The target was a DUF1659 domain-containing protein.

Target sequence: MEFILKDQSVQFTFAGEKYSNGKKNRILKNVKKQASAEEVMKVGNALSKLQKDAGIKSARLISYSDIQA

Starting binder sequence: SKELNEAEIEVPALVDPKTQKIVSKVFAQIAKVGLGKSPEEVIDKLLKNVISVDKDSKKAKKVKSILEKYKKKNYKDDLGDMIIDILEVLLSQ

Here is the predicted structure of the unmutated complex.
């Protein structure tokens, strides 16, 4: 019986006054199983630079695993 | 305003190598366009790089739909959101 990784996503939180609650979450799906935190943050920083009035606040790796016997 | 250069937006692989190549080309074009080009030029380069890889695929059609949506919205402040929408399509199965 073990966990079987089925899917990974990354949630980026962008902060900016243009957002209704001061922040916005964006989820990128189908992230590779071995993605490092450095690789994730490089993508997050690149996306942040495209948004003039918003900056990245955090990133979160989200893993979905099934339990299989 | 933020300054962009090609070295700062080079994106490491988050996906399989074939898809990563497309994503890297997309970011390289955005860096060049973000240095003083119009959103239409970003859209043209994205279409050229994505569609030239897979002209009539389901993904290429979805990317076209996203680009048209942002064109209609006068997308000056939404460029980053548009790119994330496109990445979500490219990263899907």
């Amino acid at each position: 019986m073990e966990f079987i990784l089925k899917d990974q996503s990354v949630q980026f939180t962008f902060a900016g006054e243009k957002y209704s609650n001061g922040k916005k979450n964006r989820i990128l799906k189908n992230v590779k199983k071995q993605a490092s935190a450095e690789e994730v943050m490089k993508v997050g920083n690149a996306l942040s630079k495209l948004q003039k009035d918003a900056g990245i606040k955090s990133a979160r790796l989200i893993s979905y695993s099934d339990i299989q016997a | 305003s933020k300054e962009l250069n090609e070295a700062e937006i080079e994106v490491p692989a988050l996906v399989d190598p074939k898809t990563q190549k497309i994503v890297s080309k997309v970011f390289a074009q955005i860096a060049k366009v973000g240095l003083g080009k119009s959103p239409e030029e970003v859209i043209d380069k994205l279409l050229k790089n994505v569609i030239s890889v897979d002209k009539d695929s389901k993904k290429a059609k979805k990317v076209k739909s996203i680009l048209e949506k942002y064109k209609k919205k006068n997308y000056k402040d939404d460029l980053g959101d548009m790119i994330i929408d496109i990445l979500e399509v490219l990263l899907s199965q």

Nothing was measured in a laboratory: every structure and outcome below was a computational prediction.

## Candidate 1: L91R

Binder L91, in helix 5, packed against target L28 and hydrogen-bonded through its backbone to N30. Put simply, L91R was predicted to leave the binder sticking about as tightly as before. The arginine lay against target K29 and N30, despite sharing K29's positive charge. New backbone hydrogen bonds around binder residues 77 to 80 may have offset the lost L28 contact. The starting design remained the template, the best design so far, on which the next edit was made.

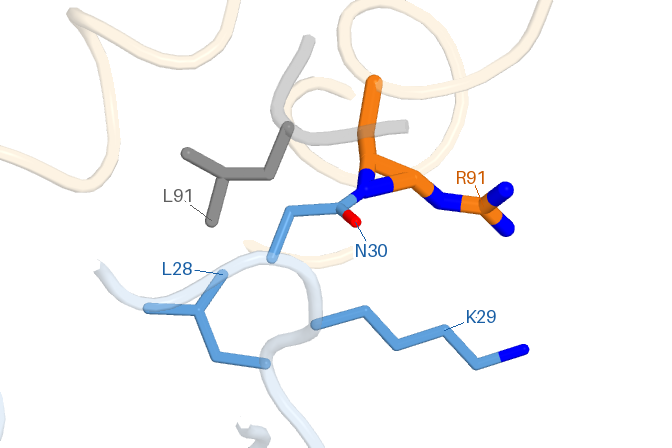
L91R is shown near target L28, K29 and N30, with the old side chain gray, the new one orange and target residues blue. Throughout, dashed lines are the polar contacts of just the one model drawn; only those that persist from model to model count as bonds in the text.

## Candidate 2: I84R

Binder I84, also in helix 5, rested on target F14, R26 and L47. I84R rendered the binder less sticky in the prediction, and was dropped. No reliable bound arrangement emerged, so the new contacts were unknown. A positive charge would plausibly be unwelcome between hydrophobic side chains and another arginine.

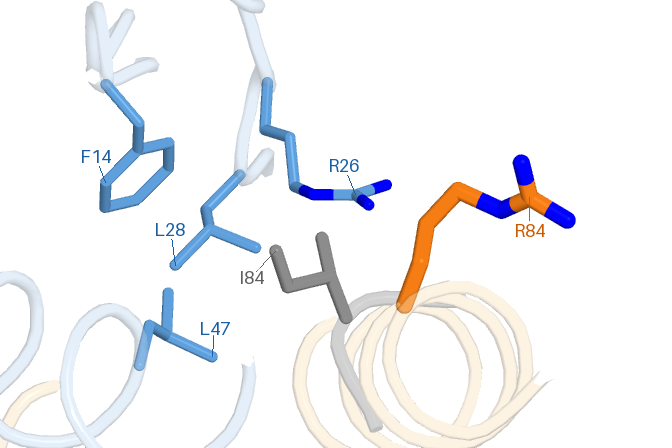
I84R is shown with target F14, R26, L28 and L47.

## Candidate 3: L14F

Binder L14, in helix 1, touched E39, V40 and V43 on a target helix and made a backbone hydrogen bond with K32. The predicted effect of L14F on binding was strongly favorable. The phenylalanine kept V40, V43 and the hydrogen bond, and also reached target V10, L28 and V31. Its larger ring probably filled this hydrophobic pocket more completely. The binder also shifted, giving up some helix contacts while its E6 formed a salt bridge with target K49. This candidate became the template.

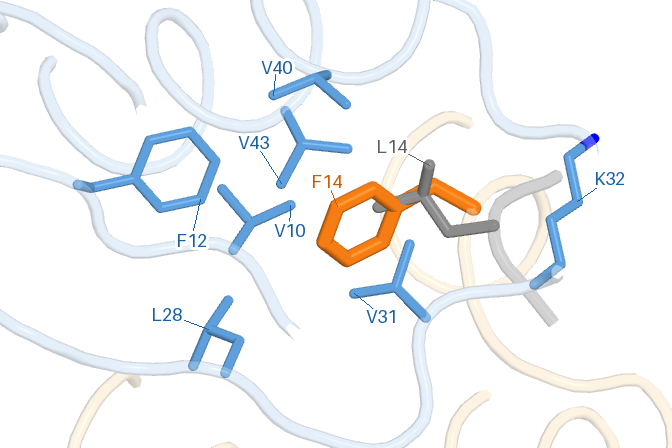
L14F is shown with target V10, F12, L28, V31, K32, V40 and V43.

## Candidate 4: T19F

Binder T19, in helix 2, only grazed target N30. Upon T19F, the complex was predicted to form about as readily. The ring packed against N30, but a polar loop residue presumably offered it little hydrophobic surface to bury. The template was unchanged.

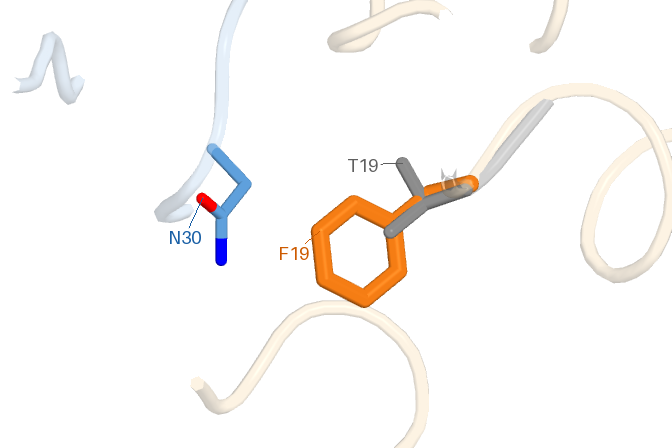
T19F is shown with target N30.

## Candidate 5: V15H

Binder V15, in the loop after helix 1, lightly touched target N30, V31 and K32. The computed verdict on V15H was much weaker binding, and the edit was discarded. Histidine made only faint contact with N30 and K32, while the binder moved and lost its E6 salt bridge to target K49. The local contacts explained little, though valine may have helped shape the loop beside binder F14.

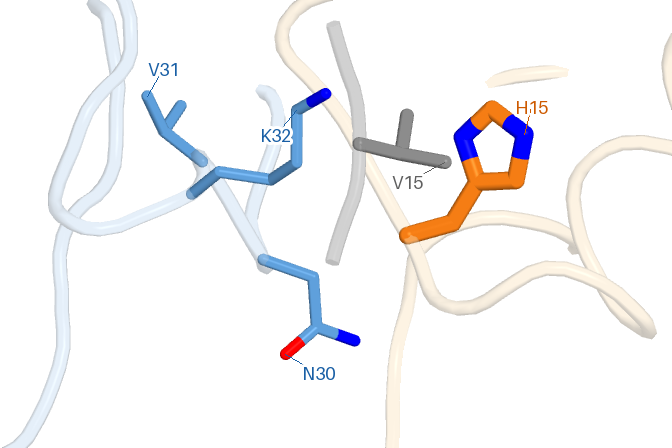
V15H is shown with target N30, V31 and K32.

## Candidate 6: E10W

Binder E10, in helix 1, lay against target K42. E10W probably made no real difference to predicted affinity. Tryptophan touched both K42 and V43, suggesting a position with room for bulk but little reward for it. The template stayed as it was.

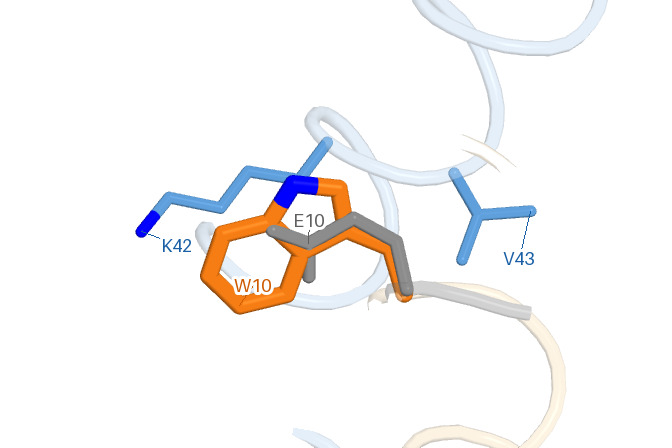
E10W is shown with target K42 and V43.

## Candidate 7: E3K

Binder E3, near the start of helix 1, packed against target K49. With E3K, the binder was expected to hold on about as tightly, and the edit was not kept. Lysine packed against K49 too. Tolerance of the reversed charge suggested that this contact owed little to electrostatic attraction.

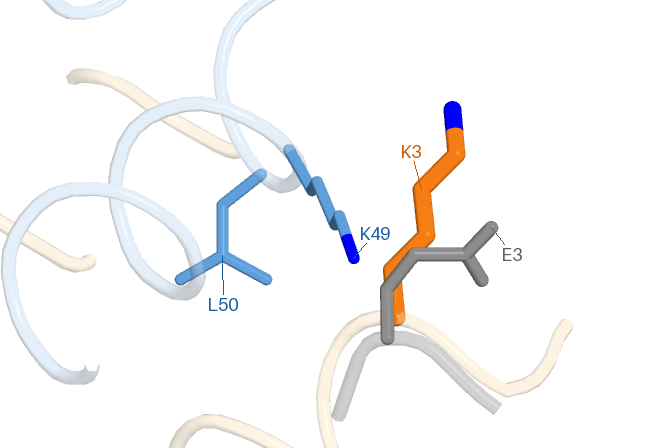
E3K is shown with target K49 and L50.

## Candidate 8: L91Y

In the template, binder L91 still touched target L28 and hydrogen-bonded to N30. L91Y rendered the modelled binder far less sticky, and was set aside. Tyrosine preserved both interactions, but the binder shifted: its F14 lost target V10, and its E3 and E6 lost K49. A rigid ring may have been harder to accommodate than the flexible arginine tried on the earlier template.

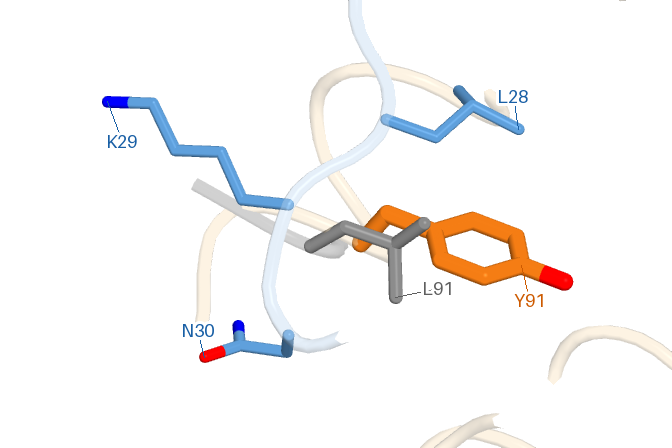
L91Y is shown with target L28, K29 and N30.

## Candidate 9: E88D

Binder E88, in helix 5, packed against R26 on a target strand and formed a salt bridge with it. The predicted effect of E88D was severely detrimental. Aspartate merely brushed target I27 and L28, and binder D81 also lost its salt bridge to R26. The charge was the same, so the likely problem was a side chain too short to reach. The template retained E88.

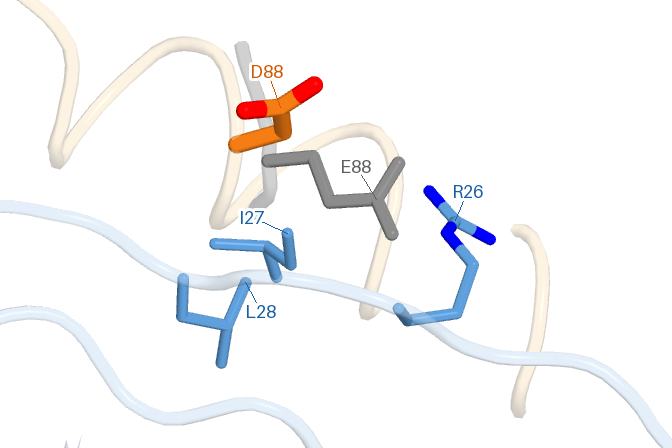
E88D is shown with target R26, I27 and L28.

## Candidate 10: A7K

Binder A7, in helix 1, made only slight contact with target A46 and L50. Upon A7K, the complex was computed to form far less readily, and the edit was rejected. Lysine pressed against target A46 and K49, while binder E3 and E6 lost their hold on K49. A long, positive side chain probably crowded the facing helices and disturbed the salt bridge.

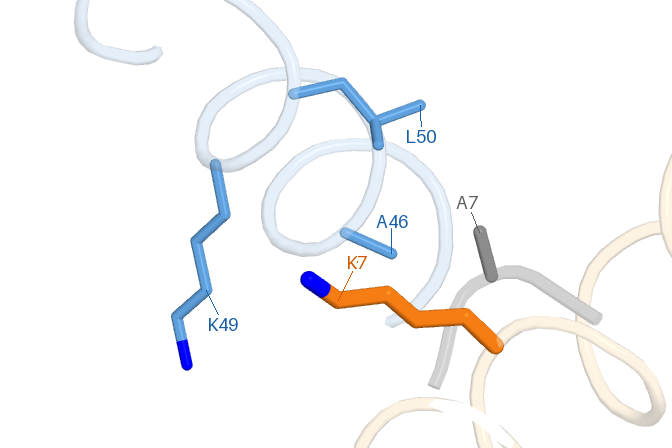
A7K is shown with target A46, K49 and L50.

## Candidate 11: D54V

Binder D54 sat in a loop with no consistent target contact. The verdict on D54V was improved predicted binding. Valine made no consistent contact either, so the interface did not explain the gain; an indirect effect on the binder's own conformation was possible. This candidate, carrying L14F and D54V, became the template.

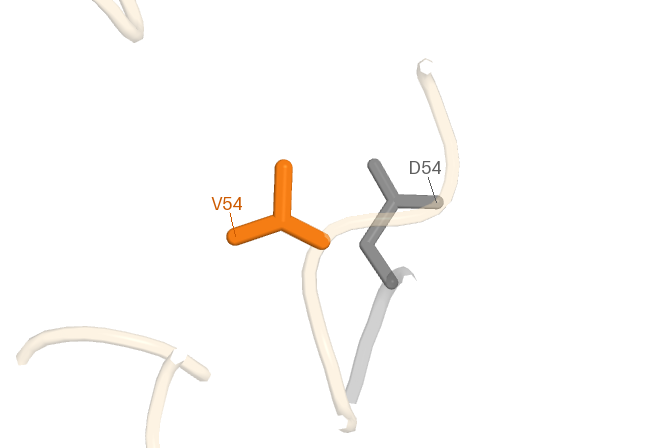
D54V is shown with no target residue close enough to be drawn.

## Candidate 12: D16S

Binder D16, in the loop after helix 1, packed against target N30, with a hydrogen bond joining their backbones. D16S appeared to make little difference to predicted affinity. Serine kept both interactions, as might be expected where the hydrogen bond needed no particular side chain. The edit was not carried forward.

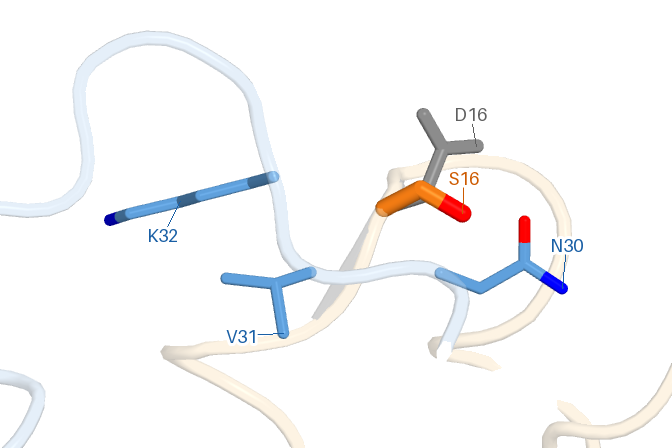
D16S is shown with target N30, V31 and K32.

## Candidate 13: I84Y

In the current template, binder I84 touched target R26, L47 and Q51. Put simply, I84Y was predicted to make the binder stick far less tightly. Tyrosine contacted target F14, R26, L28 and L47 and hydrogen-bonded to the I27 backbone, but binder E3 and E6 lost their contacts with the target helix. Together with I84R, this suggested a site suited to a compact hydrophobic residue, where extra bulk cost contacts elsewhere. I84 was retained.

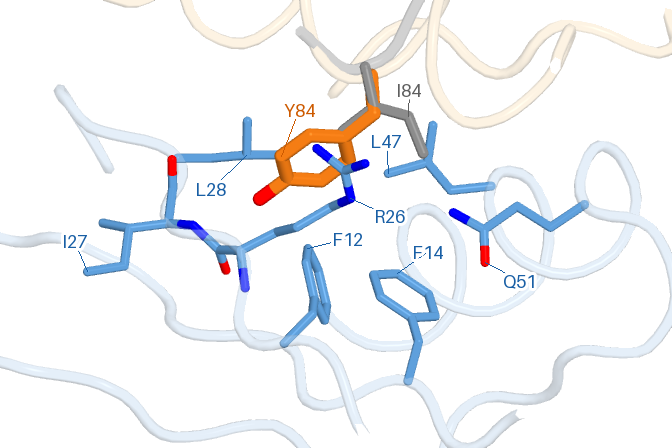
I84Y is shown with target F12, F14, R26, I27, L28, L47 and Q51.

## Candidate 14: E10A

Binder E10 now rested on target K42 and V43. E10A left the modelled binder no more or less sticky. Alanine maintained both contacts, implying, as tryptophan had, that glutamate's charge was dispensable. The template did not change.

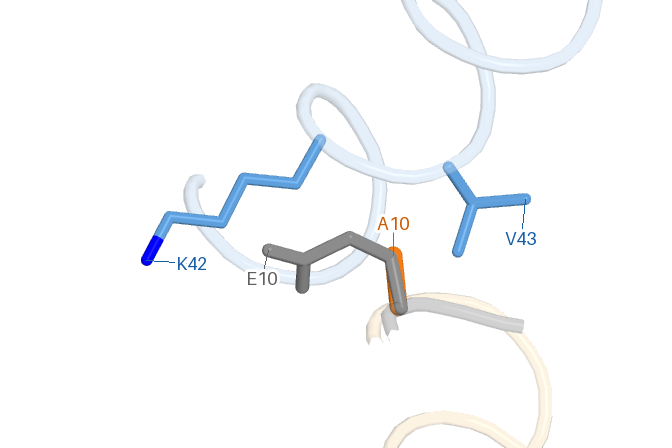
E10A is shown with target K42 and V43.

## Candidate 15: E10P

The same binder glutamate, against target K42 and V43, was next replaced by proline. The computed effect of E10P was strongly detrimental, and it was dropped. Proline scarcely touched target K42, V43 and A46, and binder E6 lost both A46 and K49. Since large and small side chains had been tolerated, the likely cause was the backbone: proline lacks the amide hydrogen needed to continue a helix's hydrogen bonding.

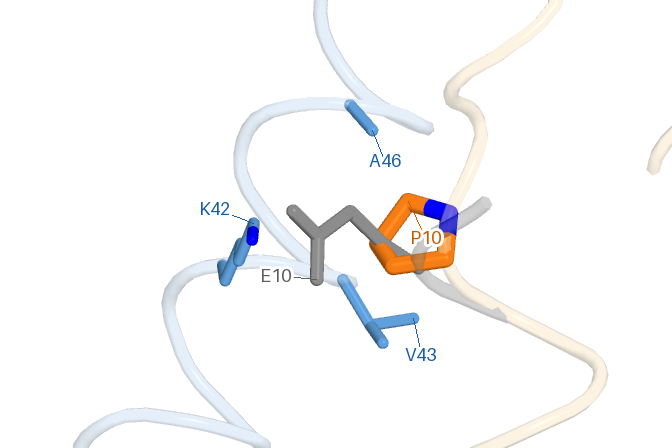
E10P is shown with target K42, V43 and A46.

## Candidate 16: G80E

Binder G80, in helix 5, just brushed target L50 and Q51. Upon G80E, the complex was predicted to form much less readily. Glutamate packed against both residues, with no other notable change in contacts. One possible explanation was that the helix needed to approach more closely than a side chain allowed. The template kept its glycine.

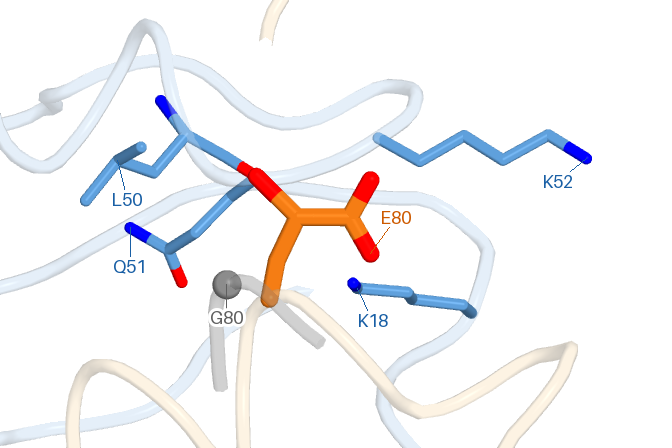
G80E is shown with target K18, L50, Q51 and K52.

## Candidate 17: G80V

Binder G80, lightly touching target L50 and Q51, was then changed to valine. The predicted verdict on G80V was greatly worsened binding, and it was discarded. Valine packed against target F14, R26 and Q51 as the binder shifted, gaining contacts through its helix 2 but losing those of E3 and E6. Both charged and hydrophobic replacements had fared poorly, pointing to limited space as the likely cause.

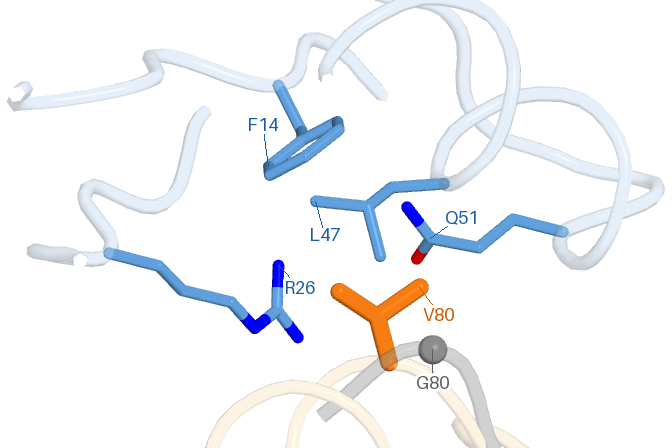
G80V is shown with target F14, R26, L47 and Q51, with the old binder laid onto the new pose.

## Candidate 18: F14W

Binder F14 nestled among target V10, F12, L28, V31, V40 and V43, with a backbone hydrogen bond to K32. F14W probably brought a large loss in predicted affinity. Tryptophan kept most of these interactions and hydrogen-bonded to the target K29 backbone, but no longer packed on F12, while binder E3 and E6 lost the target helix. The pocket seemed underfilled by leucine and overfilled by tryptophan. Phenylalanine stayed in the template.

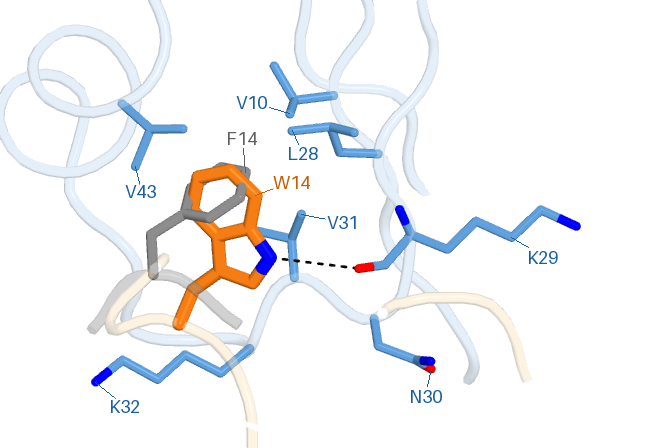
F14W is shown with target V10, L28, K29, N30, V31, K32 and V43.

## Candidate 19: E88Q

Binder E88 still formed its salt bridge with target R26. With E88Q, the binder was expected to stick about as tightly as before. Glutamine hydrogen-bonded to target R26 and the I27 backbone. Set beside E88D, this suggested that reach mattered more than negative charge. The template was unchanged.

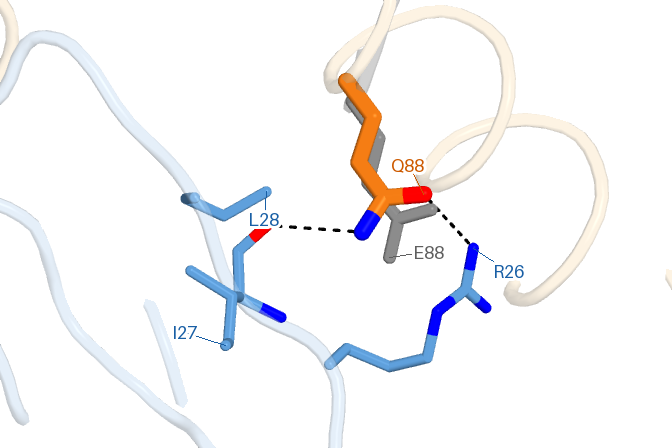
E88Q is shown with target R26, I27 and L28.

## The final design

The best design was candidate 11, carrying L14F and D54V. Its interface was modelled with confidence, and it was predicted to bind far better than the starting design.

Final binder sequence: SKELNEAEIEVPAFVDPKTQKIVSKVFAQIAKVGLGKSPEEVIDKLLKNVISVVKDSKKAKKVKSILEKYKKKNYKDDLGDMIIDILEVLLSQ

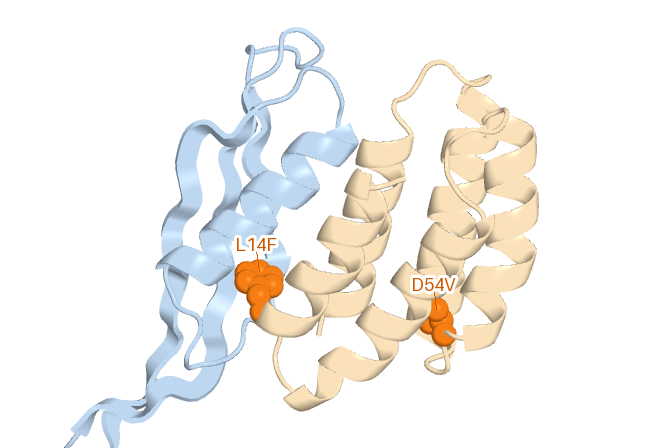
The whole final complex is shown with the target pale blue, the binder pale orange and the side chains that differ from the start as orange spheres.

The predictions favored an interface carried mainly by binder helices 1 and 5. Phenylalanine at binder position 14 best suited the hydrophobic pocket around target V10, F12, L28, V31, V40 and V43. On helix 5, they favored compact isoleucine at 84 against target L47, and a polar side chain at 88 long enough to reach target R26. Binder D78, D81 and D85 also formed salt bridges with target K18 or R26, and L87 packed on L28 and L47, although these positions were never varied.

The predictions also favored alanine at binder position 7, glycine at 80, valine at 15 and, for reasons the contacts did not reveal, valine at 54. Positions 3, 16 and 19 tolerated the edits tried, as did 10 apart from proline. The changes to avoid were proline within helix 1, histidine at 15, a shortened side chain at 88, and extra bulk at 7, 80 or 84, along with tryptophan at 14 and tyrosine at 91. Many of these added local contacts while losing the salt bridge from binder E6 to target K49, suggesting that this target rewarded side chains sized to keep both binder helices seated at once.